The starting design is a 94-residue helical minibinder modelled against PurS, a subunit of phosphoribosylformylglycinamidine synthase from a Chloroflexota bacterium.

Target: MTSYTAHIKVTLKELVNDPQGLAVKDGLKTLGFEEVNNVRVGKLIQINFDAPNEEIAREQLNEMCKKLLSNVIIENYEFVLEQG

Starting binder: SNEIPEELVQQVKELKKIAEEDGDHNAGEPLAYKTKAKFALLEDSPIVEEAKAAIGNIVYYAELLAAGIISPKAKQDSMNQVIEFANEILELAN

Modelled complex:
Amino acid sequence: MTSYTAHIKVTLKELVNDPQGLAVKDGLKTLGFEEVNNVRVGKLIQINFDAPNEEIAREQLNEMCKKLLSNVIIENYEFVLEQG
Amino acid sequence: SNEIPEELVQQVKELKKIAEEDGDHNAGEPLAYKTKAKFALLEDSPIVEEAKAAIGNIVYYAELLAAGIISPKAKQDSMNQVIEFANEILELAN
């Protein structure tokens, strides 16, 4: 068993409306940042876990993302995996 | 109708109640995640797959409600979506 740390980004698919992004954009324009054209908000999830090797670690991360961490109909996920 | 365990039915009812009452959304988000994880353990079937899609949507709106960086209209819409998807699961369990 080896320790891994995953850095996972979960973001909305391009055509999915982003109400958080719209609220942030409105707030930035109120503060005078009128040049802002679009804002997208996503999640960063950090997981430390043990696996026998990197290949199994990546398989487990894909399962975690598909089963829990993302709604695959409306979101994309990507991750960077580090040993330690 | 018995493919969805009663424990999960009660968790979905609680998620619906939080949305209906504009309750503690910081409690609703972790409950939605816990509920989704438990649905992922169920054996696949057409009923279970439909319920999994619905709980996935509930998690998304529960996250928006907990973060609270949304307009008052988007907040109301999100609470309505939690209620609608919860009702879908409750109908499947009936």

The binder docks mainly through helices 2 and 3. From helix 2, Y33 and K36 rest on target L68, and K36 hydrogen-bonds to the backbone of target L68 and S70. From helix 3, the G56 backbone hydrogen-bonds to target N71, Y60 lies against target L12 and I74, and E63 forms a salt bridge with target K43. Binder L64 meets target Q20, and I70, in the following loop, covers target P19 and Q20.

Every effect described here is judged from a computer model of the complex, so neither structures nor outcomes are measured. Each mutant changes the binder and is compared with the reference, the best design so far.

## N57F and L90I

What happens with N57F in helix 3 and L90I in helix 4?

Prediction: The mutant ranks far better and becomes the reference. Where N57 only grazed target N71, F57 packs against target I73 and I74, hydrophobic side chains that suit an aromatic ring. Position 90 has no stable target contact either way, so F57 is the likelier cause.

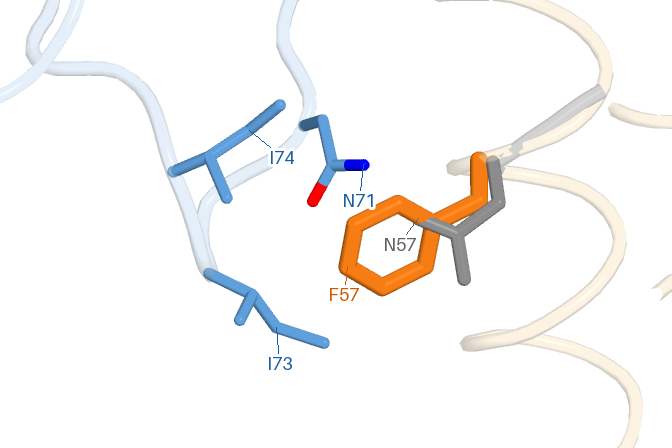
N57F beside target N71, I73 and I74, with the old side chain gray, the new one orange and target residues blue. Here and below, any dashes link polar atoms that lie close in one sampled model; some don't hold up in repeat predictions, and the text doesn't count them.

## G56S and F57N

How do G56S and F57N, neighbours in helix 3, fare together?

Prediction: They are strongly deleterious. N57 hydrogen-bonds to target N71 but gives up the packing on I73 and I74. S56 loses glycine's backbone bond to target N71, perhaps because a side chain crowds that close approach. Either loss could matter.

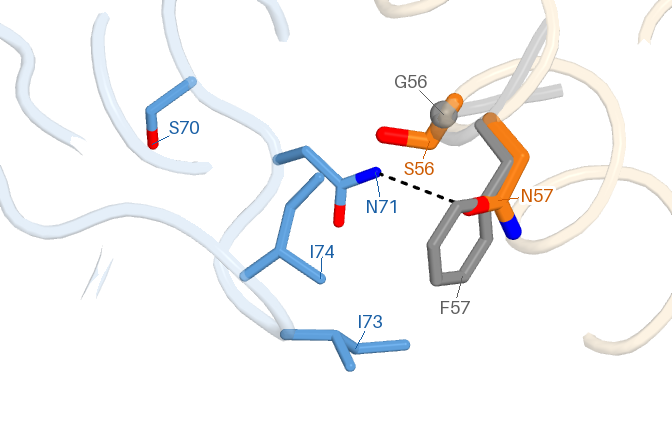
F57N and G56S near target S70, N71, I73 and I74.

## A40E and E63V

What if helix 2 takes A40E and helix 3 takes E63V?

Prediction: This mutant ranks worse. E40 rests on target K67, as A40 does in the reference. V63 sheds a like-charge approach to target E75 but also the salt bridge to K43, which may be worth more.

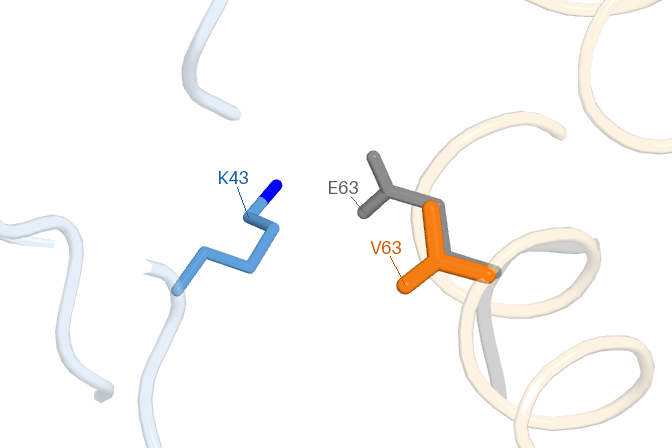
E63V with target K43.

## A53V and F57Q

How does helix 3 respond to A53V with F57Q?

Prediction: The pair is deleterious. V53 packs against target I73, which alanine hardly reached, while Q57 trades the ring's contacts for a hydrogen bond to target N71. These new contacts apparently cannot replace phenylalanine.

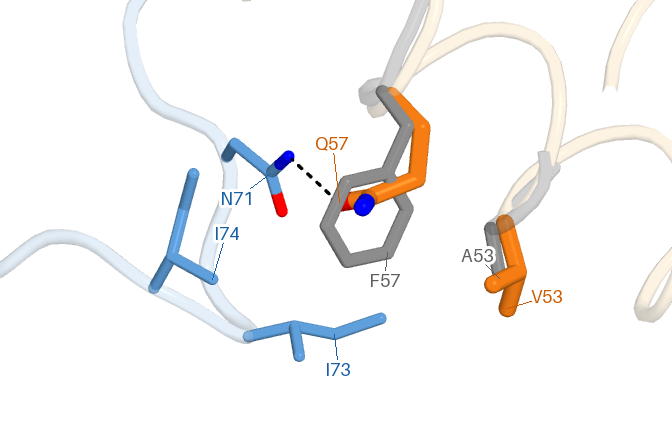
F57Q and A53V near target N71, I73 and I74.

## A40K and I69V

What comes of A40K in helix 2 with I69V in the loop after helix 3?

Prediction: The mutant ranks far worse, and the model cannot place it reliably. In the reference, A40 touches target K67, so a lysine there might be repelled. Binder I69 only skims target P19, Q20, A23 and V24. Without a trustworthy pose, the cause stays uncertain.

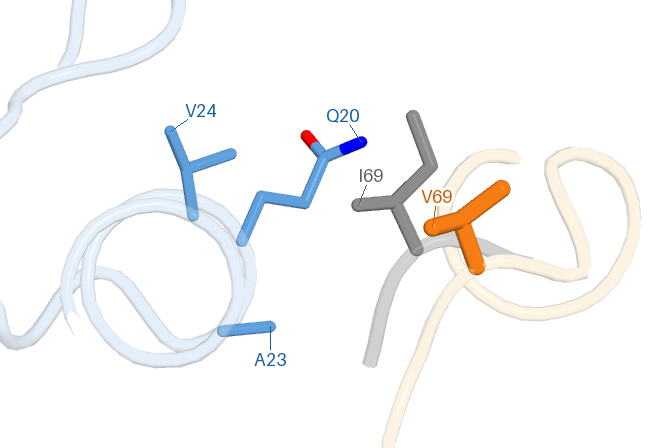
I69V laid onto the earlier design's pose, with target Q20, A23 and V24.

## K36D and A53V

Suppose K36D in helix 2 accompanies A53V. What follows?

Prediction: The effect is strongly deleterious, with no dependable pose. Aspartate is short and negative, and cannot donate lysine's hydrogen bonds to the backbone of target L68 and S70. That makes K36D the main suspect, although it is not tested alone.

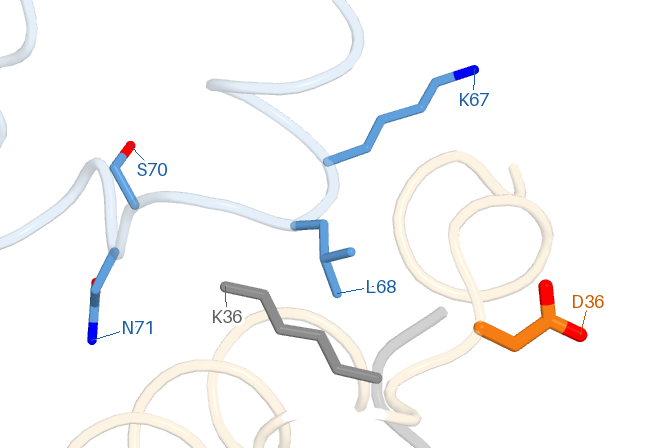
K36D laid onto the earlier design's pose, with target K67, L68, S70 and N71.

## H25F and D77E

What do H25F in helix 2 and D77E in helix 4 bring?

Prediction: Together they are beneficial, and this mutant becomes the reference. Neither position holds a lasting target contact before or after, so contacts do not explain the gain. An effect on the binder's own fold is possible.

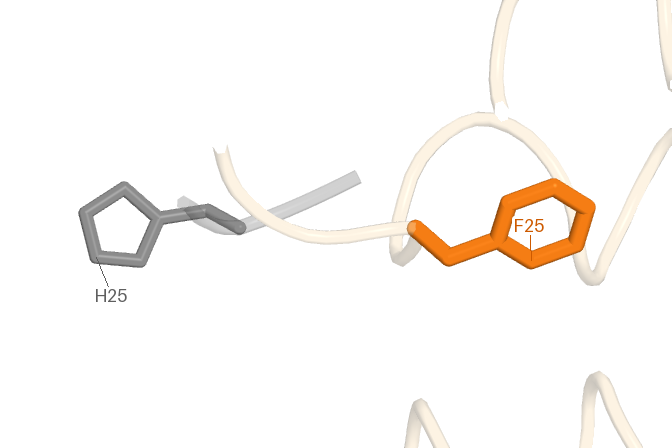
H25F, with the old binder laid onto the new pose and no target residue close enough to draw.

## K36S and F57Y

Where does the design stand with K36S and F57Y?

Prediction: It ranks far worse. Y57 still covers target I73 and I74, but the short S36 merely brushes target K67 and L68 and loses the backbone hydrogen bonds. This again points to lysine, though tyrosine's hydroxyl may carry its own cost.

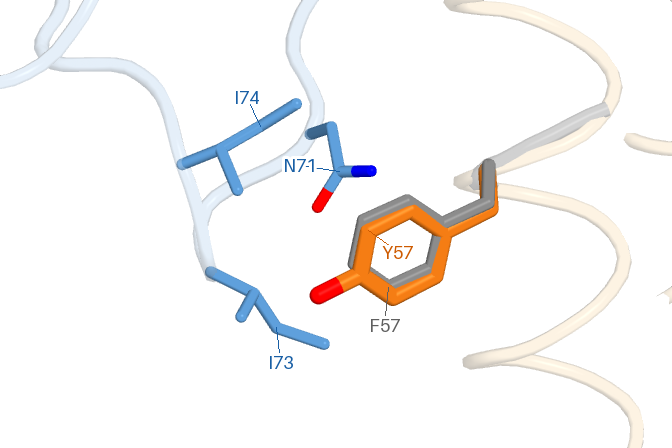
F57Y with target N71, I73 and I74.

## E63Q and I70V

What is the effect of E63Q in helix 3 with I70V in the loop?

Prediction: The combination is strongly deleterious. Neutral Q63 meets target K43 with a hydrogen bond in place of the salt bridge. The smaller V70 keeps target P19 but loses Q20, and binder A40 comes off target K67. Lost charge and lost bulk may both contribute.

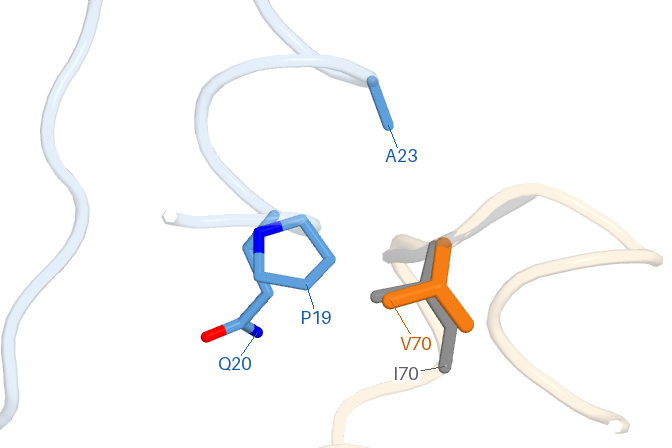
I70V with target P19, Q20 and A23.

## Y33W

How does Y33W, a larger ring in helix 2, compare?

Prediction: It ranks worse. W33 reaches target L69 as well as L68, while binder A40 loses target K67. The bulkier ring may shift how the helix sits, so an added contact need not help.

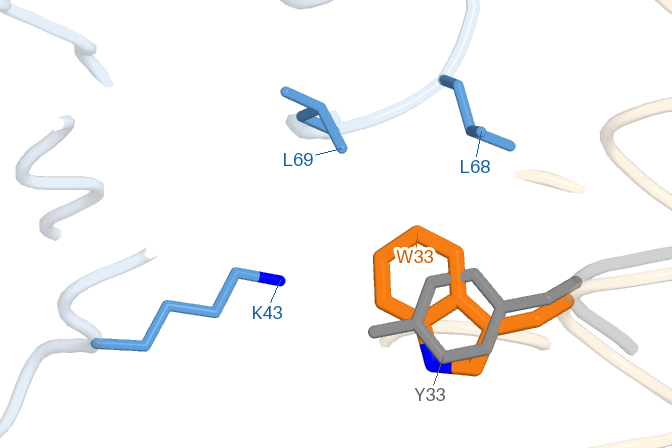
Y33W with target K43, L68 and L69.

## Y33F and F57I

What happens when Y33F is paired with F57I?

Prediction: The result is strongly deleterious. F33 stays on target L68, but I57 leaves target I73 and I74 and only grazes N71. The contact of binder A40 with target K67 also goes. Isoleucine is hydrophobic, yet its short, branched shape seems unable to span the patch.

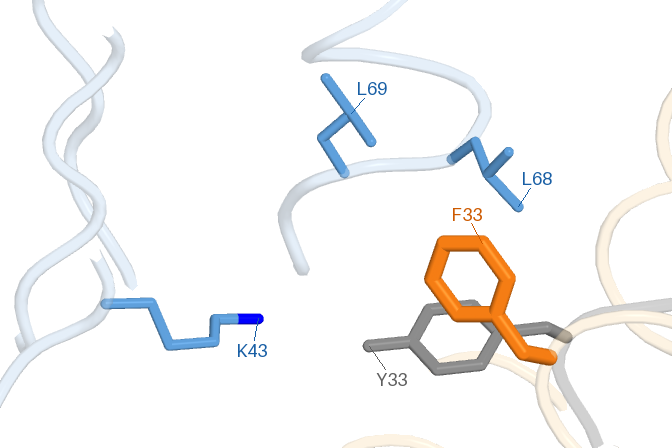
Y33F with target K43, L68 and L69.

## M79I

What does M79I do in helix 4?

Prediction: The change is neutral and is not kept. Neither side chain engages the target steadily. Elsewhere, binder Y33 gains a hydrogen bond to target K43 and binder A40 loses target K67, with little net effect.

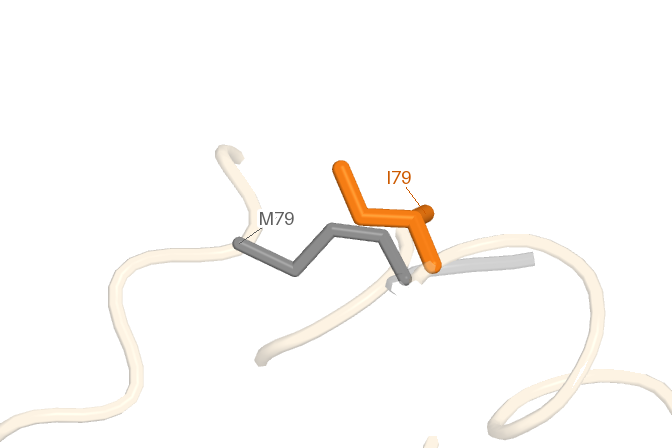
M79I, with no target residue near enough to draw.

## A40P and I69V

How does A40P fare alongside I69V?

Prediction: This mutant ranks far worse. P40 still touches target K67, V69 settles on target Q20, and binder Y33 bonds to target K43, so the contacts offer no explanation. Proline may distort helix 2, but I69V appears in two strongly deleterious mutants and cannot be cleared.

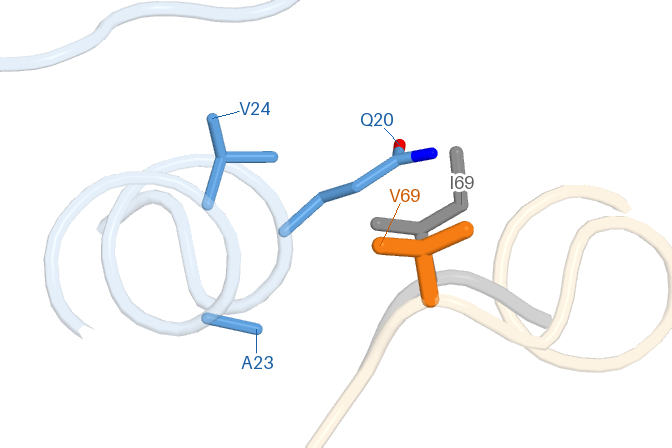
I69V with target Q20, A23 and V24.

## P30Q

What follows from P30Q in helix 2?

Prediction: It is beneficial, and the mutant becomes the reference. Position 30 has no steady target contact either way. Binder Y33 gains its bond to target K43 and binder A40 leaves target K67, but the same shifts accompany the neutral M79I. Replacing proline may instead allow a more regular helix.

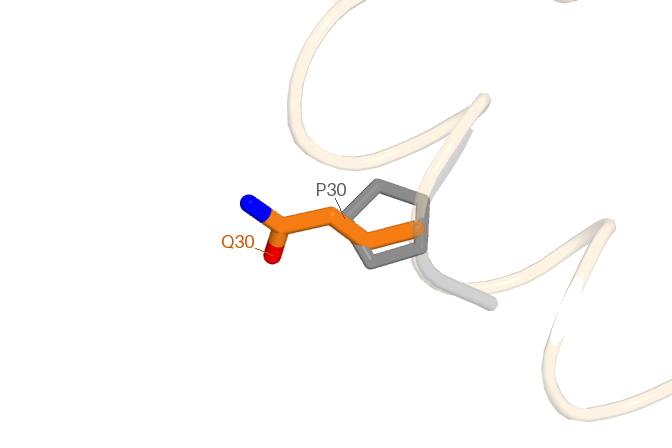
P30Q, with no target residue within drawing range.

## F57M

What if F57M is the only change?

Prediction: It is strongly deleterious. M57 keeps target I74 but loses I73. This mutant isolates position 57, and suggests that a flexible hydrophobic chain cannot match a broad ring lying across both isoleucines.

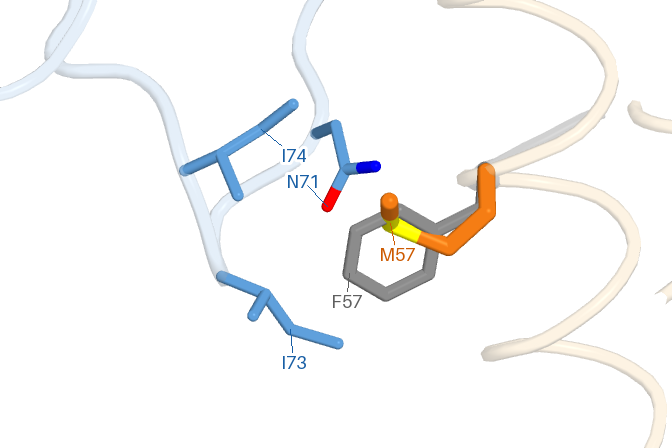
F57M with target N71, I73 and I74.

## Y33F

And how does Y33F rank alone?

Prediction: It is neutral, so the reference keeps tyrosine. F33 loses the hydrogen bond to target K43 but still rests on L68. The hydroxyl thus seems dispensable, which points to F57I as the costly change in the earlier pairing.

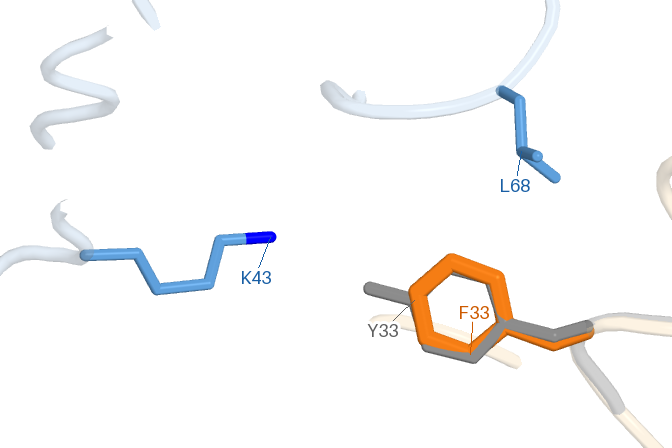
Y33F with target K43 and L68.

## What the target favors

The best design overall carries H25F, P30Q, N57F, D77E and L90I. It ranks far better than the start, with a confidently predicted interface.

Final binder: SNEIPEELVQQVKELKKIAEEDGDFNAGEQLAYKTKAKFALLEDSPIVEEAKAAIGFIVYYAELLAAGIISPKAKQESMNQVIEFANEIIELAN

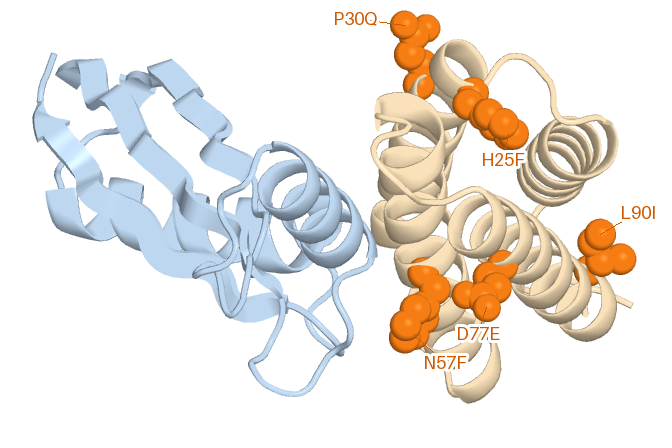
The whole final complex, with the target pale blue, the binder pale orange and side chains that differ from the start as orange spheres.

The predictions most clearly favor phenylalanine at binder position 57, across target I73 and I74. On helix 2, they favor lysine at 36 for the backbone of target L68 and S70, and tyrosine or phenylalanine at 33 against target L68. Paired changes also support keeping binder G56 beside target N71, E63 opposite target K43, and I70 over target P19 and Q20. Binder Y60 and L64 complete the interface but are never varied. Away from the contacts, Q30 helps, as does F25 with E77.

The predictions argue against polar or non-aromatic replacements at binder position 57 and tryptophan at 33. With less certainty, since these changes come in pairs, they also disfavor short side chains at 36, removing the charge at 63, trimming I69 or I70 to valine, and placing a charge or proline at 40.